Substitutions in a nanobody against a DUF4864 protein

Target, a DUF4864 domain-containing protein from Rhodobacterales: MRNLISARAFSLVVALALAGPAAAQQAEIAETIQRQMDAFLAEDEGAAFGFASPGIQGLFGTPENFGRMVRDGYPMVWSPGDVRFGKLAERGGLWVQNVYVSDAAGAPHLLEYTMEQIDGRWCIAGVRILEMPEAAV

Starting nanobody: QVQLQESGGGLVQPGGSLRLSCAASGSLSKIFLMGWYRQVPGKERELVATILSNGSTIFADSARGRFTISRGNAKNTVYLQMNNLKPEDTAVYYCWSAEDWNDFGPTWGQGTQVTVSS

Predicted starting complex, target first:
């Protein structure tokens, strides 16, 4: 039992080292986004607000205002179903992560998360709803 | 791109009312959020009120119960009705709009001064 846990922990460390900086960065960005979504699912507006950048926090002022905006305007972020991370790209010194998410009714959505790193911590600086690509026939 | 023009600011006595207007032009079908922020010189801007495309509204605690926000019939104008104004409401009021919530994409108006004389 103890040896299997230790081997798994060692393997994870080695895999991260072999993946390089770009893969590690994407994993940290995805983790940040997932943690905010988990906070919304737990109805923890304070925690969810804490993942937003200082600029977003300034725009909405309080966790309650931020949470109400997300609940009323972005139900797929407020109560996400399945989540899949797509392309990550740099734009204008910021990082933009595509996120495929299902809403509570199972309908698919494509989101664009703008990510900012401040003092070594990733923050969500924006979320844009994109049009889903046309389905392949 | 959306362009925003505010109007309706001015000088009013405490307890008075003002109605601010914000006219949007450009690519209006992509507007998801419209609203009002205010800024006192030397301080950060703060939320006053926001209206979502689905009609939901968000108010700062200082504005709740005194201010209302609405969209015009053509959906290209947003109004802020300010009642029972206090000296603390003195600020430059900025209209803003966004396709989505983010701190990089908001379009801001030029601002309109509201002064509540004590």
């Amino acid at each position: 039992m103890r040896n299997l846990i230790s081997a798994r922990a060692f393997s994870l460390v080695v895999a991260l080292a072999l993946a390089g900086p770009a893969a590690a960065q994407q994993a940290e960005i995805a983790e940040t986004i997932q943690r905010q979504m988990d906070a919304f699912l737990a109805e923890d507006e304070g925690a969810a607000f804490g993942f937003a950048s200082p600029g977003i926090q300034g725009l909405f002022g309080t966790p309650e205002n931020f949470g109400r905006m997300v609940r009323d305007g972005y139900p797929m972020v407020w109560s996400p179903g399945d989540v899949r991370f797509g392309k990550l790209a740099e734009r204008g010194g910021l990082w933009v992560q595509n996120v495929y998410v299902s809403d509570a009714a199972g309908a698919p959505h494509l989101l664009e998360y703008t990510m900012e790193q401040i003092d070594g911590r990733w923050c969500i600086a924006g979320v844009r709803i994109l049009e889903m690509p046309e389905a392949a026939v | 791109q959306v362009q925003l023009q505010e109007s309706g600011g001015g000088l009013v006595q405490p307890g008075g009312s003002l109605r601010l207007s914000c006219a949007a032009s450009g690519s209006l079908s992509k507007i998801f959020l419209m609203g009002w922020y205010r800024q006192v010189p030397g301080k950060e801007r703060e939320l006053v009120a926001t209206i979502l495309s689905n009609g939901s509204t968000i108010f700062a605690d200082s504005a709740r119960g005194r201010f209302t926000i609405s969209r015009g019939n053509a959906k290209n104008t947003v109004y802020l009705q300010m009642n029972n104004l206090k000296p603390e409401d003195t600020a430059v009021y900025y209209c803003w709009s966004a396709e989505d919530w983010n701190d990089f994409g908001p379009t801001w108006g030029q601002g309109t001064q509201v002064t509540v004389s004590s």

The target site combines a helical face (I56, L59, F60, M69, D72), strands (T114, E116, A125 to I129) and the loop residue Y74. Numbering is sequential along each chain, not an antibody scheme. All structures and binding outcomes are computer predictions, not measurements. Each round alters the parent, the best nanobody so far.

1. What does S29->F + I31->N do in CDR1? Result: The modelled interface improves greatly, and this becomes the parent. Neither original residue holds steady contact, nor does F29, but N31 reaches target I129. Binder L33 also gains target F60, and binder E99 gains target R128. The loop may settle differently, though neither substitution can be credited alone.

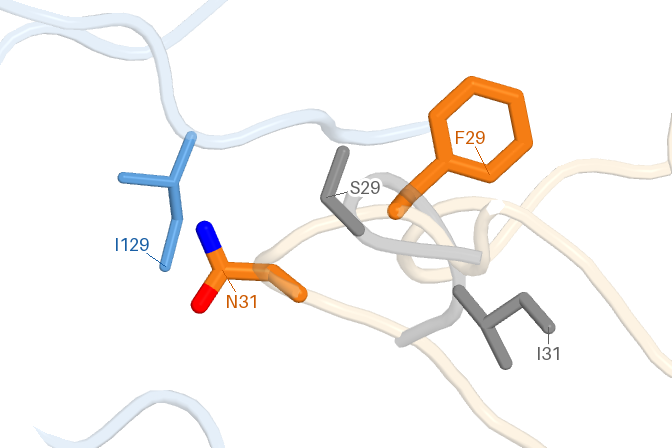
S29->F + I31->N near target I129, with the old binder laid onto the new pose, old side chains gray, new ones orange and target residues blue. Here and below, any dashes link polar atoms that lie close in one sampled model; the text follows the consensus of the predictions, so the two can differ.

2. How does T57->S + D100->L, in CDR2 and CDR3, fare? Result: It ranks far lower and is dropped. The model cannot place the variant reliably. In the parent, T57 only grazes the target, whereas D100 hydrogen-bonds to target Y74 and the I129 backbone. Leucine's side chain cannot make such bonds, so it is the likelier cause.

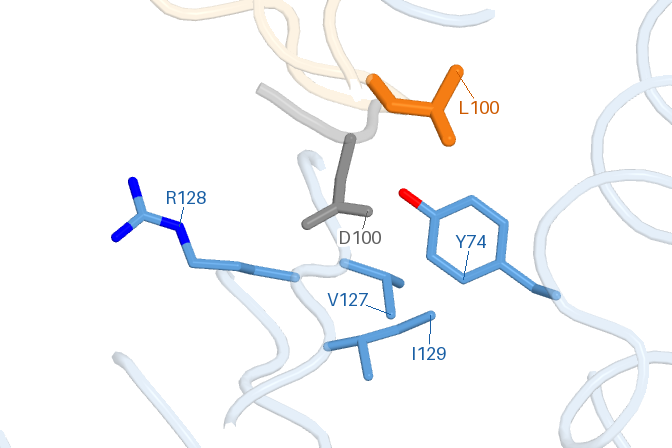
D100->L beside target Y74, V127, R128 and I129.

3. What follows from L52->I + P106->S, in CDR2 and CDR3? Result: The pair is expected to help, and both carry forward. L52 only skims target M69, D72 and G73, while I52 rests against M69 and G73. Position 106 brushes target L59 before and after. Isoleucine branches closer to the backbone and may fit this helix better, but its effect is not isolated.

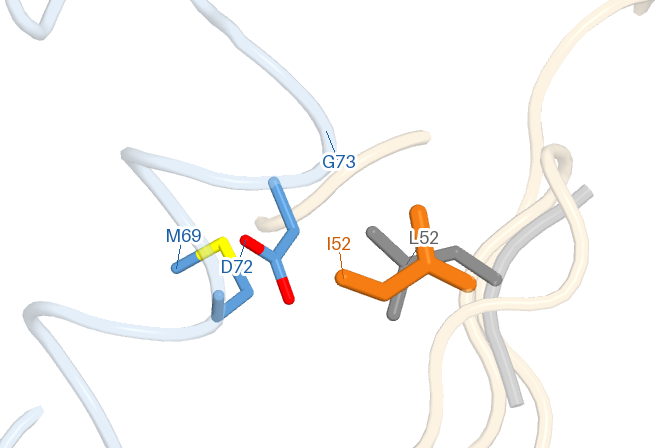
L52->I beside target M69, D72 and G73.

4. What happens with N102->S in CDR3? Result: The modelled interface deteriorates sharply, so the parent stays. N102 hydrogen-bonds to target T114 and lies against G126, but serine makes only glancing contacts. Binder D100 also loses its bond to target Y74. Serine may be too short to reach across the strands and steady the loop.

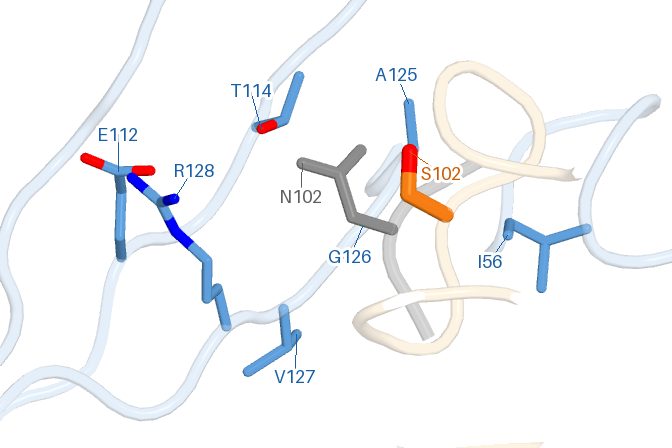
N102->S near target T114, A125, G126 and V127.

5. What is the effect of W101->Q in CDR3? Result: It is expected to hurt badly and is rejected. No dependable pose emerges. W101 fills a hydrophobic pocket lined by target I56, F60, F66, M69, Y74, I124 and V127, and its backbone pairs with that of V127. Smaller, polar glutamine presumably cannot replace the buried ring.

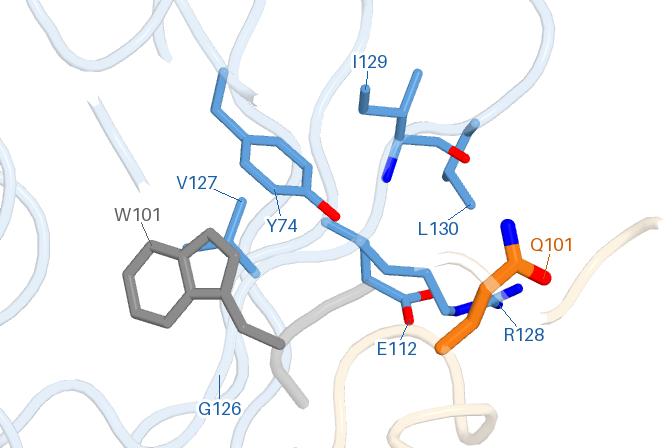
W101->Q with the variant laid onto the earlier design's pose, near target Y74, G126, V127 and R128.

6. How does D103->Y in CDR3 compare? Result: It ranks higher and becomes the parent. Both residues touch target G55, I56 and L59 and bond backbone to backbone with A125, so the contacts alone do not explain the gain. An aromatic ring plausibly suits this nonpolar patch better than a carboxylate, which is costly to strip of water.

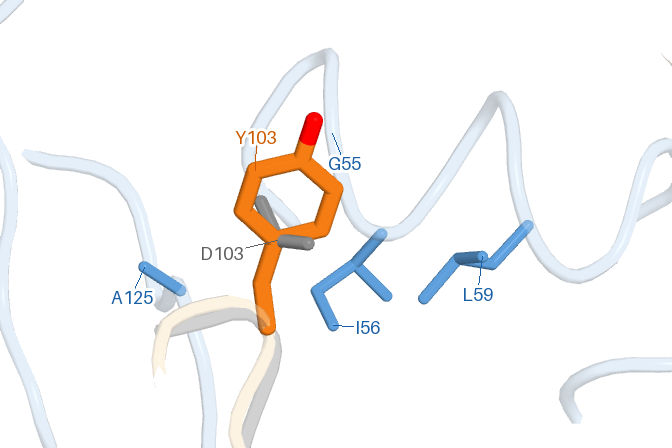
D103->Y beside target G55, I56, L59 and A125.

7. What does N102->S + F104->G do in CDR3? Result: The variant ranks far lower and is discarded. Position 102 now meets the strands only lightly, as either residue. F104 covers target L94, E116 and A125, whereas glycine holds no steady contact. Losing the ring probably matters, but N102->S alone was costly in an earlier parent.

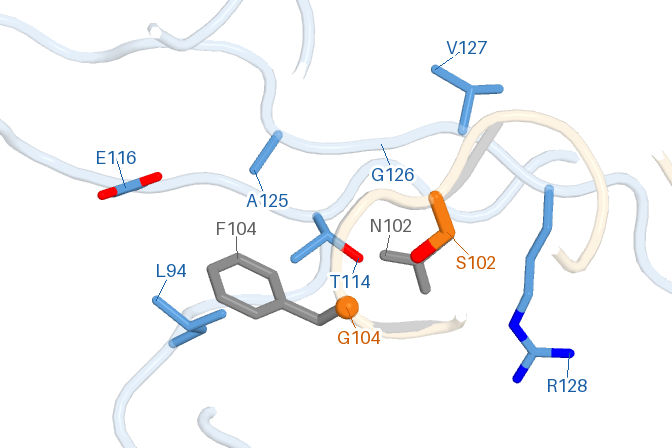
N102->S + F104->G near target L94, T114, E116 and A125.

8. How does N102->F + F104->L fare at the same positions? Result: The modelled interface deteriorates greatly, and the parent stands. F102 gains contact with target T114, G126 and R128, but L104 keeps only L94, and binder W101 loses target G126. Bulk at 102 may displace the loop, or leucine may cover too little of the strands.

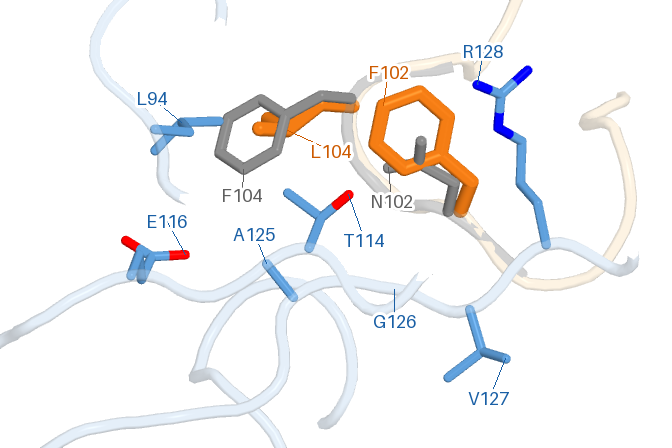
N102->F + F104->L near target L94, T114, G126 and R128.

9. What comes of D100->G + S106->L in CDR3? Result: It is expected to hurt and is not kept. Glycine gives up the hydrogen bonds to target Y74 and I129. L106 sits more firmly on target L59 than serine does, while binder W108 loses that contact. The added hydrophobic contact apparently fails to offset the losses.

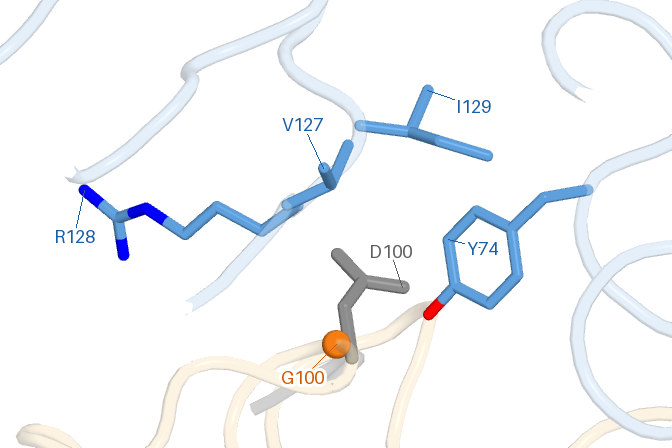
D100->G beside target Y74, V127, R128 and I129.

10. What happens when N31->I + Y103->D restores the starting residues in CDR1 and CDR3? Result: The design ranks far lower, so N31 and Y103 remain. I31 loses the light touch on target I129, and D103 loses target L59 and the backbone bond to A125. This agrees with round 6, though the share due to position 31 is unknown.

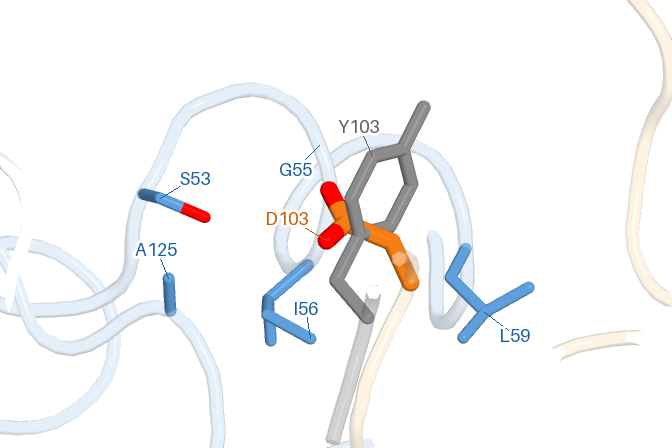
Y103->D beside target G55, I56, L59 and A125.

11. How does N31->M + D100->A, in CDR1 and CDR3, perform? Result: A large predicted loss rules it out. M31 finds no steady partner, and A100 touches target R128 but lacks aspartate's hydrogen bonds. Binder L33 also leaves target F60, M69 and Y74. Either substitution could have loosened the neighbouring loops.

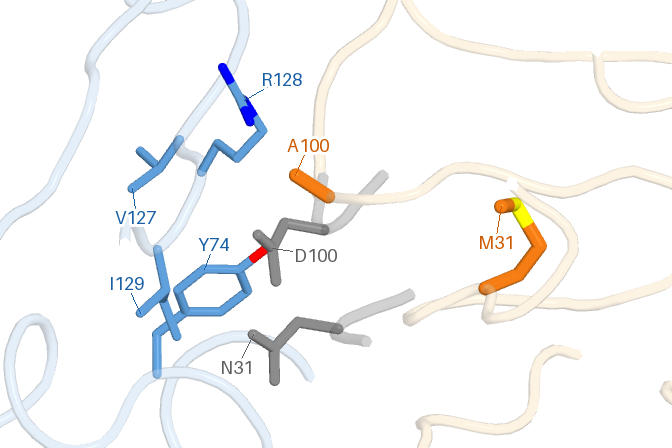
N31->M + D100->A near target Y74, R128 and I129.

12. What does D100->L + Y103->R do in CDR3? Result: The modelled interface deteriorates markedly, and the parent is retained. L100 lies against target F60 and M69, away from aspartate's partners, suggesting a rearranged loop. R103 forms a salt bridge with target E116 but loses L59. The new charge pair does not rescue the combination.

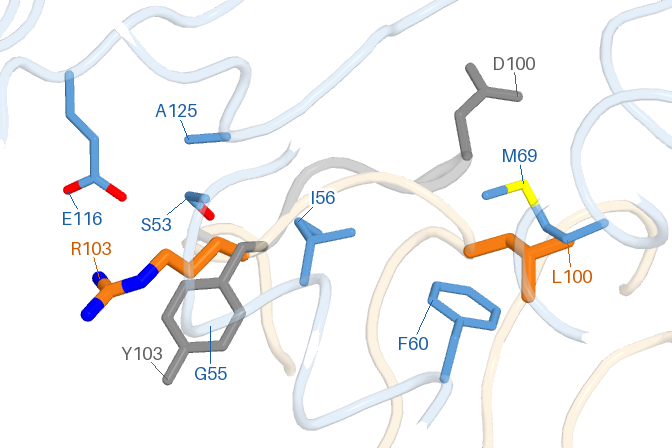
D100->L + Y103->R near target I56, F60, M69 and E116.

13. What is the effect of L33->V + S106->R, in CDR1 and CDR3? Result: The pair ranks lower and is set aside. L33 spans target F60, M69 and Y74, while the shorter valine reaches only F60. R106 lacks even serine's faint contact with target L59. Reduced hydrophobic coverage at 33 is a plausible cause.

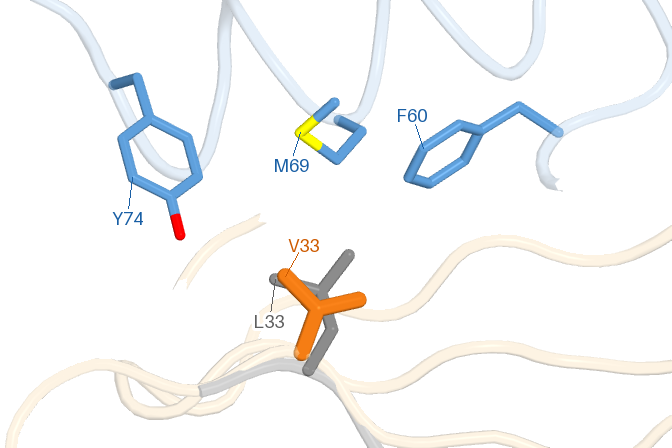
L33->V beside target F60, M69 and Y74.

14. How does I52->F + W96->S, in CDR2 and CDR3, compare? Result: It is expected to hurt greatly, leaving the parent unchanged. F52 keeps target M69 and D72 but loses G73, and S96 gives up tryptophan's contact with target L59. Binder L33 loses its hydrophobic partners too. Crowding at 52, a gap at 96, or both could be responsible.

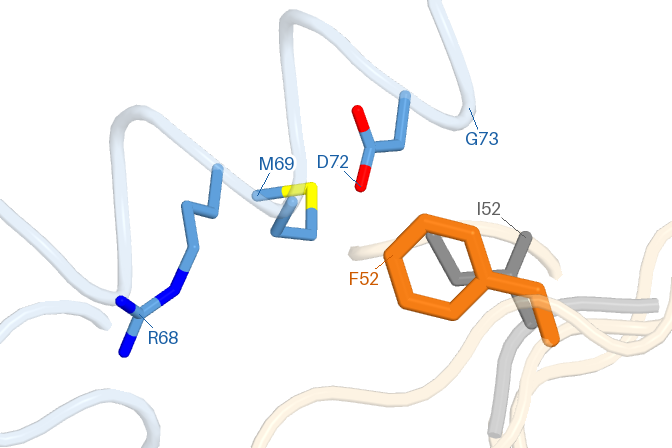
I52->F near target R68, M69, D72 and G73.

15. What follows from N31->D + I58->W, in CDR1 and CDR2? Result: The variant ranks far lower and is dropped. D31 grazes target Y74 instead of I129. W58 keeps target N65 and R68 but loses M69, and binder I52 loses target M69 and G73. The large ring may push CDR2 off the helix, although the new charge could also contribute.

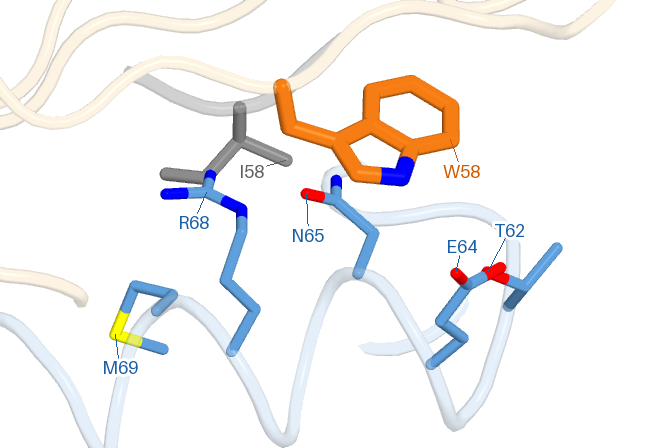
I58->W near target N65, R68 and M69.

16. What does S56->I + D100->Y do in CDR2 and CDR3? Result: The modelled interface deteriorates steeply, so neither is adopted. Binder position 56 touches target D72 either way. Y100 spreads over target Y74, V127, R128 and I129 without aspartate's hydrogen bonds. Broader contact seems a poor substitute for those bonds, though isoleucine beside an acidic residue may also cost something.

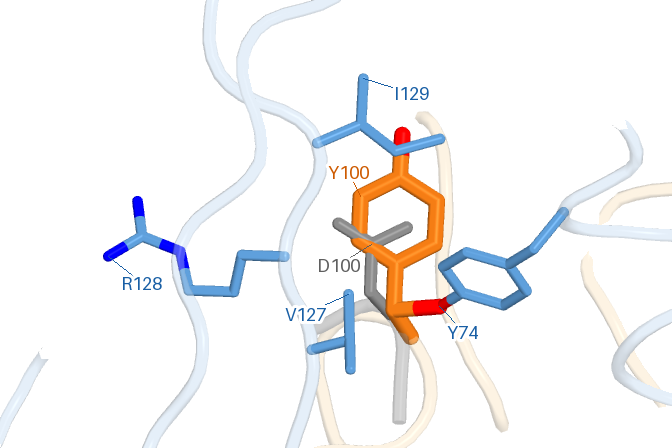
D100->Y beside target Y74, V127, R128 and I129.

17. How does F104->Y in CDR3 fare? Result: It ranks about level, and the parent stays. Tyrosine preserves the contacts with target L94, E116 and A125 and adds a hydrogen bond to E116. That bond may merely replace bonds to water, leaving the ring to do the same work.

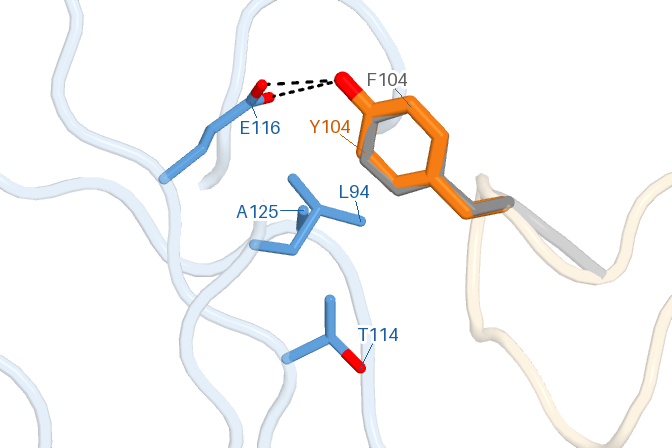
F104->Y beside target L94, T114, E116 and A125.

The best design comes from round 6 and carries S29->F + I31->N + L52->I + D103->Y + P106->S. It ranks far above the start, with a confidently predicted interface.

Final nanobody: QVQLQESGGGLVQPGGSLRLSCAASGSLFKNFLMGWYRQVPGKERELVATIISNGSTIFADSARGRFTISRGNAKNTVYLQMNNLKPEDTAVYYCWSAEDWNYFGSTWGQGTQVTVSS

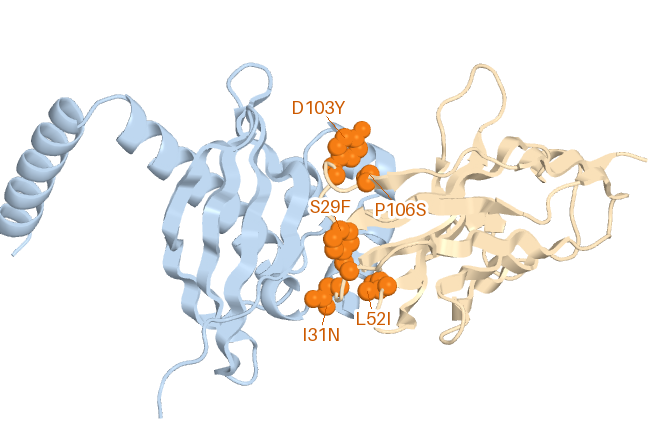
The whole final complex, with the target pale blue, the binder pale orange and side chains that differ from the start as orange spheres.

The predictions favor an interface centred on CDR3. Binder W101 supplies a large ring for the hydrophobic pocket, Y103 covers target G55, I56 and L59, and both pair with the target's strand backbone. Position 104 suits phenylalanine or tyrosine over target L94 and A125, and 102 favors asparagine over serine. D100 bonds to target Y74 and I129, and every variant replacing it ranks lower, though always with another substitution present.

Around this core, the predictions favor medium-sized aliphatic side chains at binder L33, I52 and I58, against target M69 and its neighbours, and W96 against target L59. They also favor F29 with N31 in CDR1. This evidence comes from paired substitutions and is less certain. At the rim, binder K30 and E99 form modelled salt bridges with target E131 and R128 respectively, neither tested directly.

The changes to avoid, by these predictions, are shrinking the CDR3 aromatics, removing the carboxylate at 100 and putting bulky rings at 52 or 58. An added hydrogen bond or salt bridge does not by itself ensure better predicted binding.